# Mutating a minibinder against a NERD domain-containing protein

The target was a NERD domain-containing protein from *Cytobacillus solani*.

Target sequence: MRPQEIVEKIVKISKQFMKEQLSSYELKKVIKTLINRHVPESFDALAYFKIPETDVITGVQCKECEVFGMERIHGTWYCPSCKAKNKDAHIQAINDYFLIINTTITNKKLCEFLHLTSPYIASRLLTKMNLPFTGTKKGRVYKQKH

Starting binder: MPNYTKAELYEIVEALPFGVYDMLAETWLRQNGIDEDDVDYEELDQNEEFLRFAVANRDEYAAKVAELDAAQ

Backbone model:
């Protein structure tokens, strides 16, 4: 498939989702396809396709059924659609955030992106990933690992 | 602390906010030398020793979580 054809497919997909919020999963698939073909890893897909960040569907995706919206329960993520559990489902979601939205993330942004109600849980998840960070307390900014 | 049955302890822990549960569970597992990556939380939620710890400390840990959440 030629690069022009890949771009045309992406434009068609974007137009189909203009009426709906895009999931981070669908956008990740498109970005990884572009990276595998000809586009560098730092490609800003939202800016390139003129997609506002608010149109990106948020939440944790189930690895088993790929449905959006896993819920945080006791020590794990739970898929209401297929009943699967996955302790680490947030890791891929955070890496998708770094790929699609920004190479840095704050606790507040993570709570919004994963639909977490407790900043404490978000802090634990970020800390367990051993991400580099700058700043202190509410000013802390976590960075993507290389 | 009242003389709760195991079933009553379980219900009290199930009603805790998830952040409070997470802090209690993390503390219990660390104190017992258990790696949280190896934990079956359904089994932990049936462990009477953990349940008694969680219920006994729930108010203290709710206050700690509220303080940390407010600082974010």
């Amino acid at each position: 498939m030629r690069p022009q054809e890949i771009v045309e497919k992406i434009v068609k997909i974007s137009k189909q989702f203009m009426k709906e919020q895009l999931s981070s999963y669908e956008l990740k698939k498109v970005i990884k396809t572009l990276i595998n073909r000809h586009v560098p890893e730092s490609f800003d897909a939202l800016a390139y396709f003129k997609i506002p960040e608010t149109d990106v569907i948020t939440g944790v995706q189930c690895k088993e059924c790929e449905v959006f919206g896993m819920e945080r329960i006791h020590g794990t993520w739970y898929c209401p659609s297929c009943k699967a559990k996955n302790k680490d489902a947030h890791i891929q979601a955070i890496n998708d955030y770094f790929l699609i939205i920004n190479t840095t993330i704050t606790n507040k942004k993570l709570c919004e992106f994963l639909h977490l109600t407790s900043p404490y849980i978000a802090s634990r998840l970020l800390t367990k990933m051993n991400l580099p960070f700058t700043g202190t307390k509410k000013g802390r900014v976590y960075k993507q690992k290389h | 602390m009242p003389n709760y049955t195991k079933a009553e302890l379980y219900e009290i822990v199930e009603a805790l906010p998830f952040g409070v549960y997470d802090m209690l569970a993390e503390t219990w597992l660390r104190q017992n030398g258990i790696d949280e990556d190896d934990v079956d939380y359904e089994e932990l939620d049936q462990n009477e020793e953990f349940l008694r710890f969680a219920v006994a400390n729930r108010d203290e840990y709710a206050a700690k979580v509220a303080e940390l959440d407010a600082a974010q």

All structures and binding outcomes here were computed, not measured.

## Step 1: p.Asp22Ser

Variant p.Asp22Ser showed a predicted loss in affinity. On binder helix 2, Asp22 had formed salt bridges with target Arg72 and Arg124 and rested against Ile121. The variant could not be placed reliably, but a short, neutral serine probably could not replace the charge pairing. The parent sequence kept Asp22.

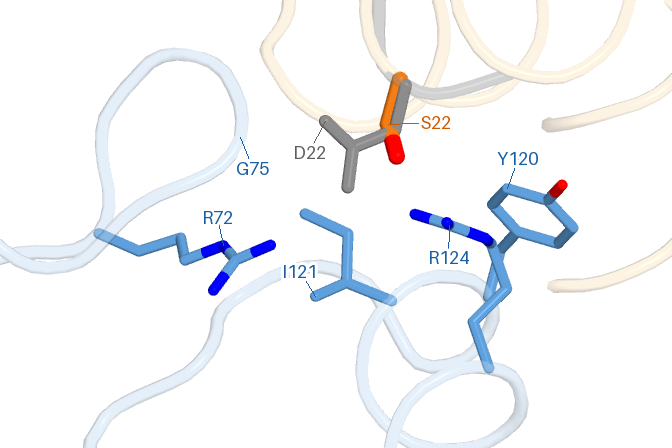
Mutation p.Asp22Ser overlaid on the parent pose, with the old side chain gray, the new one orange and target residues, including Arg72, Ile121 and Arg124, blue. These views use one predicted model apiece and draw its polar contacts as dashes; a bond that most other predictions lack is treated as absent in the text.

## Step 2: p.Asp69Leu

Following p.Asp69Leu, the binder was predicted to bind more weakly. Asp69, on helix 4, had touched target Pro119 and hydrogen-bonded to the backbone of Tyr120. No dependable pose emerged, though leucine's inability to make that side-chain bond was a likely cause. The mutation was dropped.

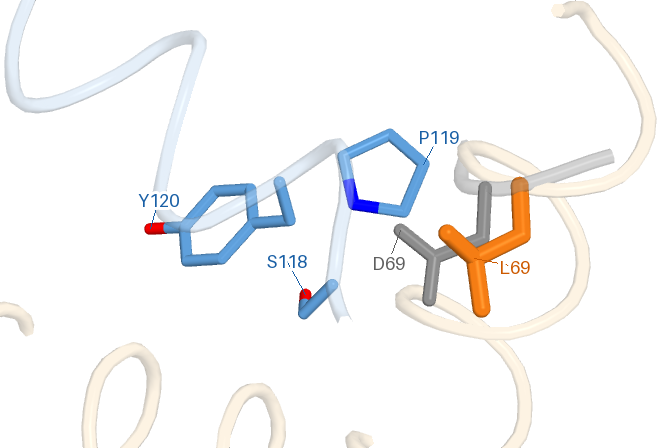
Mutation p.Asp69Leu overlaid on the parent pose beside target Ser118, Pro119 and Tyr120.

## Step 3: p.Asp45Glu

Taken on its own, p.Asp45Glu appeared to disfavor modelled binding and was not kept. Asp45, on helix 3, had hydrogen-bonded to target His74. The new contacts were uncertain, but with the charge unchanged, the extra length may have spoiled that bond's geometry.

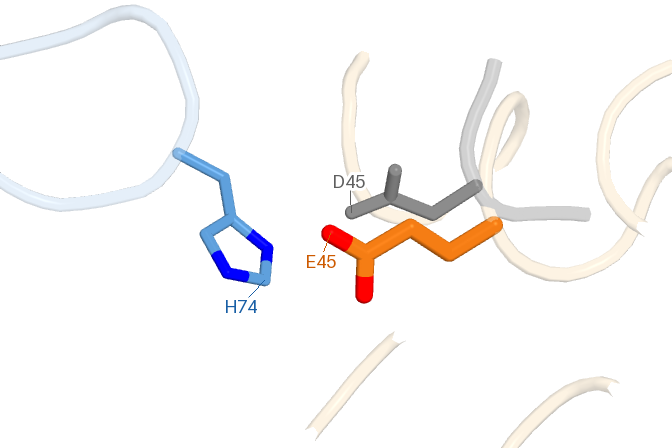
Mutation p.Asp45Glu beside target His74.

## Step 4: p.Met23Leu + p.Asp37Thr

In predicted binding, p.Met23Leu + p.Asp37Thr was a step backward from the parent sequence. Met23 on helix 2 had leaned on target Tyr120, while loop residue Asp37 had made a salt bridge with target Lys128 and a backbone hydrogen bond to Lys87. Losing the charge could have mattered, but the pose was unresolved and neither mutation was isolated. Both were discarded.

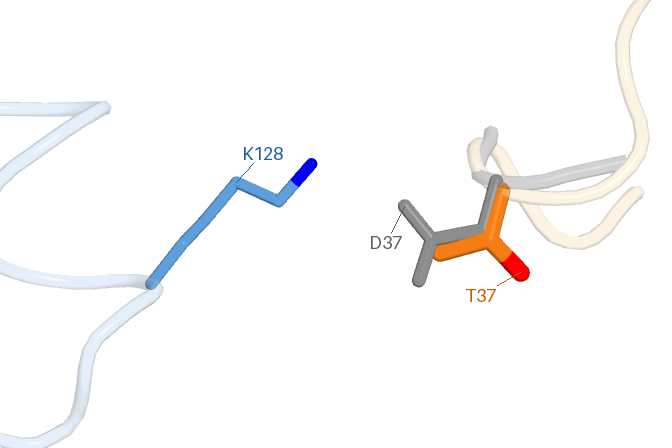
Mutation p.Asp37Thr overlaid on the parent pose near target Lys128.

## Step 5: p.Asp69Glu

With p.Asp69Glu introduced, the computed verdict for binding was improvement. Glu69 preserved the contact with target Pro119 and the bond to the Tyr120 backbone, and added a hydrogen bond to Ser118 and packing against Ser118 and Tyr120. The longer acid's reach apparently outweighed the loss of the salt bridge between binder Asp22 and target Arg72. This became the parent sequence.

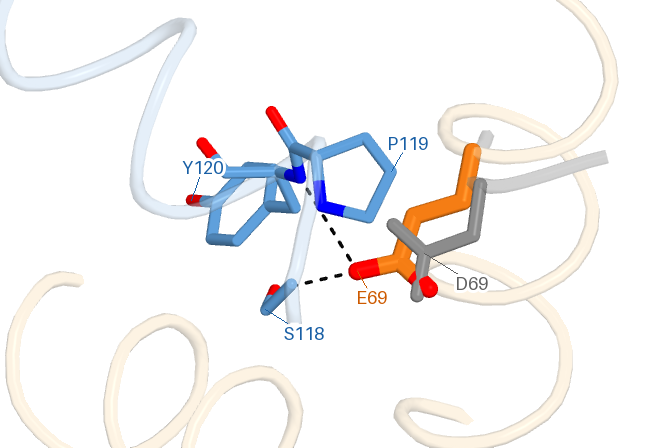
Mutation p.Asp69Glu with target Ser118, Pro119 and Tyr120.

## Step 6: p.Phe18Gln

When p.Phe18Gln was tried, modelled binding dropped sharply. Phe18, on helix 2, had lain against target Arg72, Ile73 and His74. The variant had no trustworthy pose, but a polar amide was plausibly a poor substitute for that nonpolar packing. The parent sequence stood.

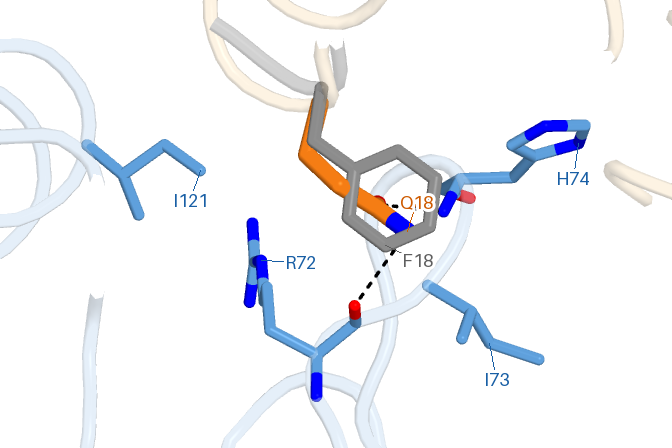
Mutation p.Phe18Gln with target Arg72, Ile73, His74 and Ile121.

## Step 7: p.Val13Glu + p.Phe18Tyr

Variant p.Val13Glu + p.Phe18Tyr showed a large predicted loss in affinity and was set aside. Val13 on helix 1 had only grazed target His74, whereas binder Phe18 had covered the target's Arg72 to His74 stretch. With no reliable structure, either the new charge at 13 or the added hydroxyl at 18 could have been responsible.

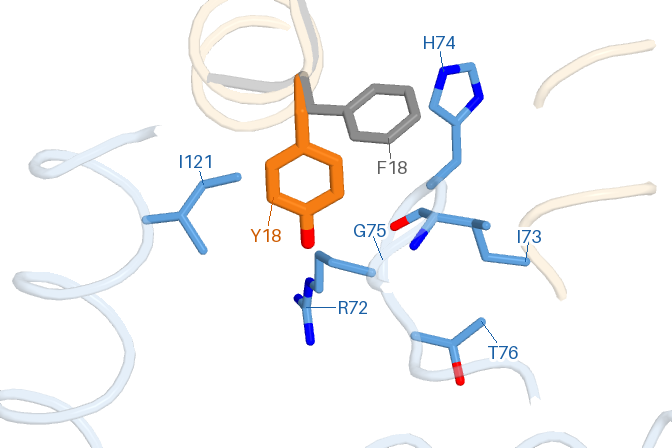
Mutation p.Phe18Tyr overlaid on the parent pose near target Arg72, Ile73, His74 and Ile121.

## Step 8: p.Tyr41Phe + p.Phe53Trp

Following p.Tyr41Phe + p.Phe53Trp, the binder was predicted to bind more strongly. On helix 3, Phe41 retained tyrosine's packing against target His74 and Gly75, but not Lys87. Position 53 on helix 4 had no consistent target contact before or after.

Elsewhere, binder Asp22 and Asp45 gained packing against target Arg124 and His74, respectively, while binder Glu26 lost its hydrogen bond to target Tyr120 and its salt bridge with Arg124. These mixed changes did not clearly explain the gain. Both mutations entered the parent sequence.

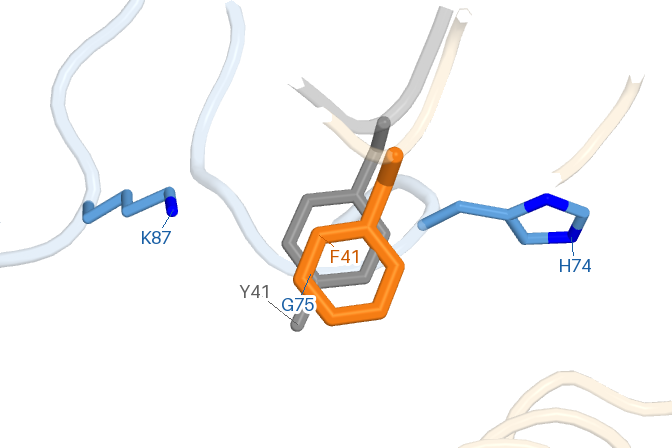
Mutation p.Tyr41Phe with target His74, Gly75 and Lys87.

## Step 9: p.Phe18Trp + p.Met23Ala

Taken together, p.Phe18Trp + p.Met23Ala appeared to strongly disfavor predicted binding. Tryptophan may have crowded target Arg72, Ile73 and His74, where phenylalanine had fitted, and alanine may have given up methionine's contact with target Tyr120. The pose was too uncertain to check either idea, and neither mutation was retained.

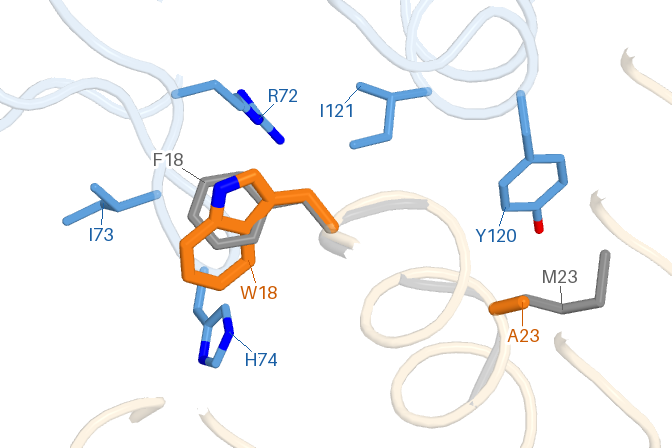
Mutations p.Phe18Trp + p.Met23Ala overlaid on the parent pose near target Arg72, Ile73, His74, Tyr120 and Ile121.

## Step 10: p.Tyr21Arg + p.Glu69Met

For computed binding, p.Tyr21Arg + p.Glu69Met was a major setback relative to the parent sequence. Tyr21 on helix 2 had contacted target His74, and binder Glu69 had hydrogen-bonded to target Ser118 and Tyr120. No clear pose was found. Methionine could not supply those bonds, and arginine may have been repelled by this basic site. The pair was rejected.

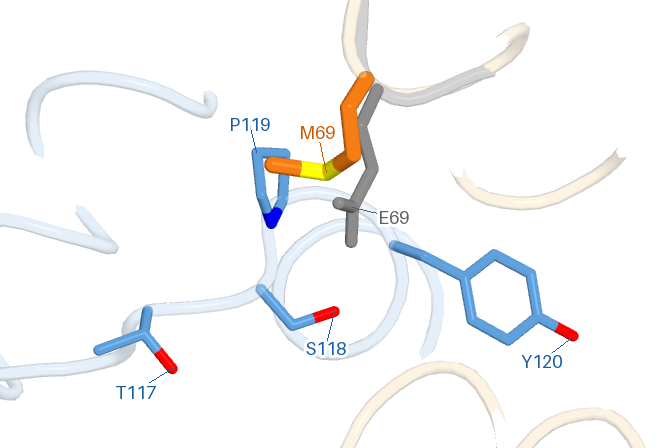
Mutation p.Glu69Met overlaid on the parent pose beside target Thr117 to Tyr120.

## Step 11: p.Asp22Glu

With p.Asp22Glu introduced, the predicted verdict was improved binding. Like aspartate, Glu22 packed against target Tyr120, Ile121 and Arg124 and paired with the charge of Arg124. It also restored the salt bridge to target Arg72, suggesting that one extra methylene let the acid reach both arginines. Glu22 was carried forward.

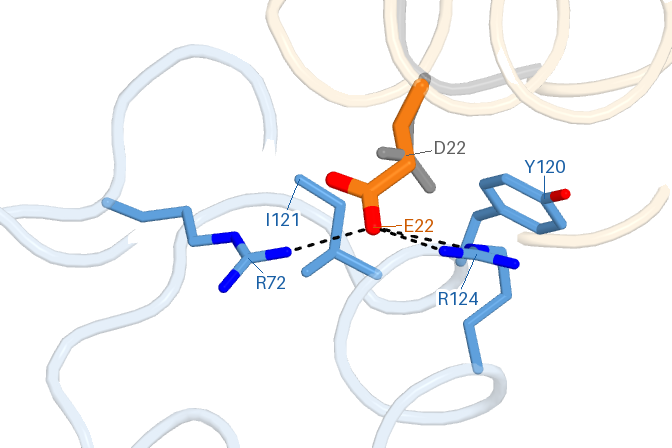
Mutation p.Asp22Glu with target Arg72, Tyr120, Ile121 and Arg124.

## Step 12: p.Glu11Ala + p.Phe18Val

When p.Glu11Ala + p.Phe18Val was tried, modelled binding rose substantially. Val18 still touched target Arg72 and Ile73 but traded His74 for Ile121, so a compact, branched side chain may have suited the two isoleucines better than a ring. Position 11 on helix 1 made no lasting target contact in either form, although an indirect contribution could not be excluded. Both joined the parent sequence.

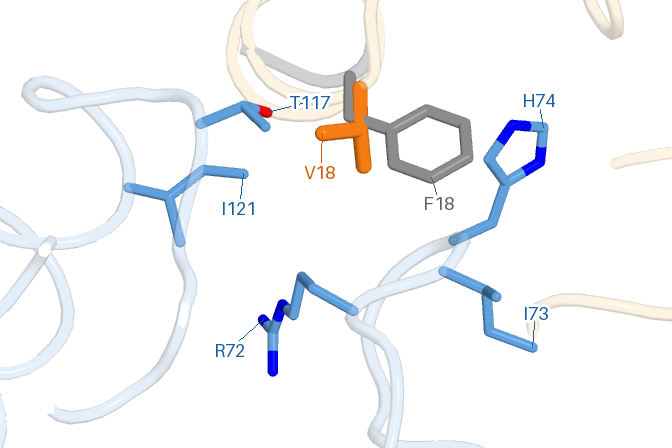
Mutation p.Phe18Val with target Arg72, Ile73, His74 and Ile121.

## Step 13: p.Glu36Gly + p.Glu42Met

Variant p.Glu36Gly + p.Glu42Met showed a steep loss in computed affinity. Loop residue Glu36 had formed salt bridges with target Arg124 and Lys128 and a backbone hydrogen bond to Lys87. Glu42 on helix 3 had paired with target Lys85.

The binder moved to a different pose, with Gly36 only brushing target Pro119 and Tyr120, and Met42 skimming target Thr127. The lost acids had probably helped set its orientation, though their separate roles were untested. The parent sequence kept both glutamates.

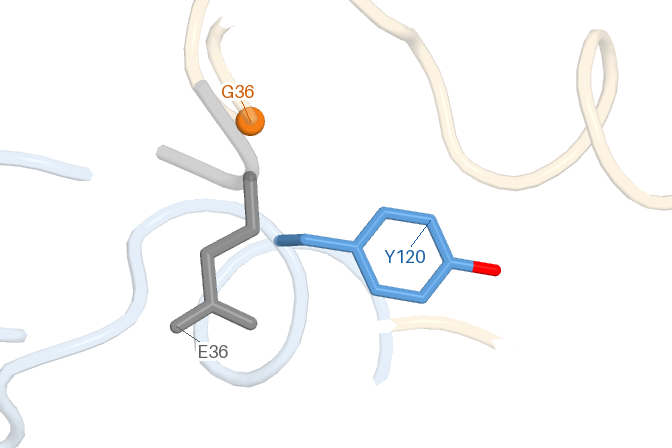
Mutation p.Glu36Gly near target Tyr120, with the parent binder overlaid on the new pose.

## Step 14: p.Phe41Tyr

Following p.Phe41Tyr, the binder was predicted to bind about as strongly as before. In this background, both rings contacted target His74, Gly75 and Lys87, although the variant lost the backbone bond from binder Glu36 to target Lys87. The hydroxyl seemed to matter little, and Phe41 stayed.

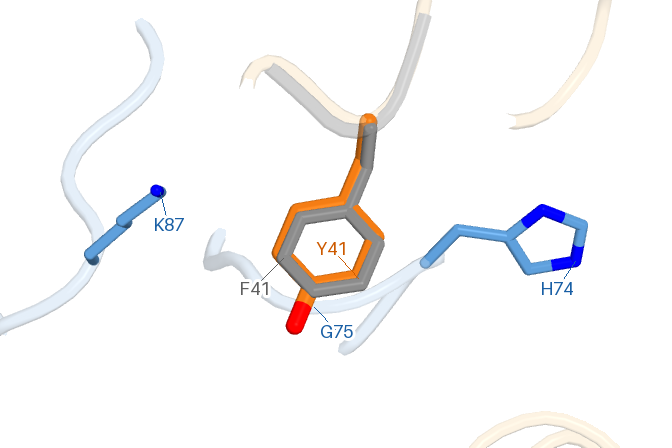
Mutation p.Phe41Tyr with target His74, Gly75 and Lys87.

## Step 15: p.Glu14Leu + p.Gln72Asp

As a pair, p.Glu14Leu + p.Gln72Asp appeared to disfavor modelled binding. Position 14 on helix 1 had only marginal contact with target His74 either way. At the binder's C-terminus, Asp72 still touched target Asn107 but lacked glutamine's hydrogen bond to it and its contact with Pro119. Those losses offered a plausible explanation, without ruling out Leu14. Neither mutation was kept.

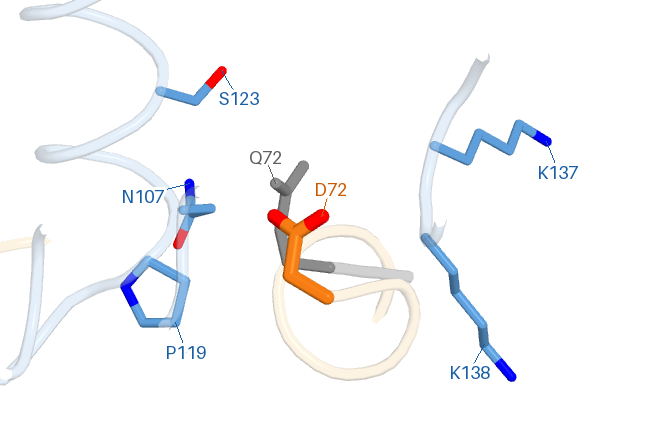
Mutation p.Gln72Asp with target residues including Asn107 and Pro119.

## Step 16: p.Met23Phe + p.Glu69Tyr

In predicted binding, p.Met23Phe + p.Glu69Tyr fell far behind the parent sequence and was discarded. Phe23 maintained methionine's contact with target Tyr120, but Tyr69 touched only target Pro119, losing the bonds to Ser118 and Tyr120.

Backbone hydrogen bonds also disappeared between binder Glu36 and Asp37 and target Lys87, and between binder Ala71 and target Lys138. A regained hydrogen bond from binder Glu26 to target Tyr120 apparently did not compensate. Losing Glu69 was the likelier cause, though it was not isolated.

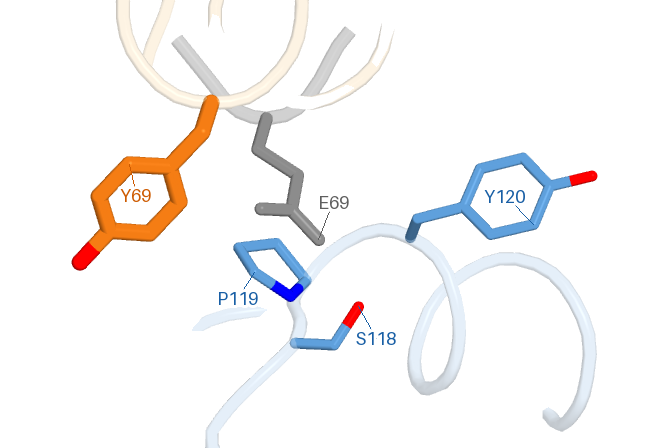
Mutation p.Glu69Tyr with target Ser118, Pro119 and Tyr120.

## The resulting design and what the predictions favored

The best design came from step 12 and was predicted to bind far better than the start. It carried p.Glu11Ala + p.Phe18Val + p.Asp22Glu + p.Tyr41Phe + p.Phe53Trp + p.Asp69Glu.

Final binder: MPNYTKAELYAIVEALPVGVYEMLAETWLRQNGIDEDDVDFEELDQNEEFLRWAVANRDEYAAKVAELEAAQ

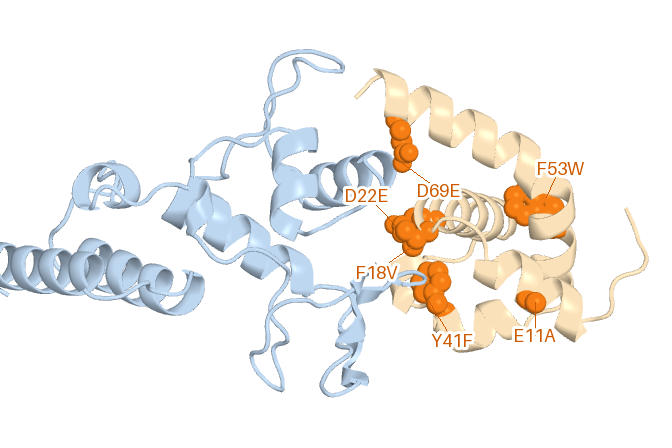
The final complex, with the target pale blue, the binder pale orange and side chains that differ from the start as orange spheres.

The predictions favored acids of suitable length against this basic site. Glutamate did best at binder position 22, bridging target Arg72 and Arg124, and at 69, bonding to target Ser118 and the Tyr120 backbone. The shorter aspartate was preferred at 45, beside target His74. Binder Glu36, Asp37 and Glu42 supplied further salt bridges, and the binder's loop backbone engaged target Lys87.

For packing, the favored binder had a compact hydrophobic residue at 18, either phenylalanine or tyrosine at 41, Tyr21 against target His74, and Met23 and Leu68 against target Tyr120. Its Gln72 hydrogen-bonded to target Asn107.

The predictions argued against removing the interface acids, especially for hydrophobic residues at 69, against polar or bulkier residues at 18, and against aspartate at 72. Several of those warnings rested on paired mutations, so they were less certain than the single-site results.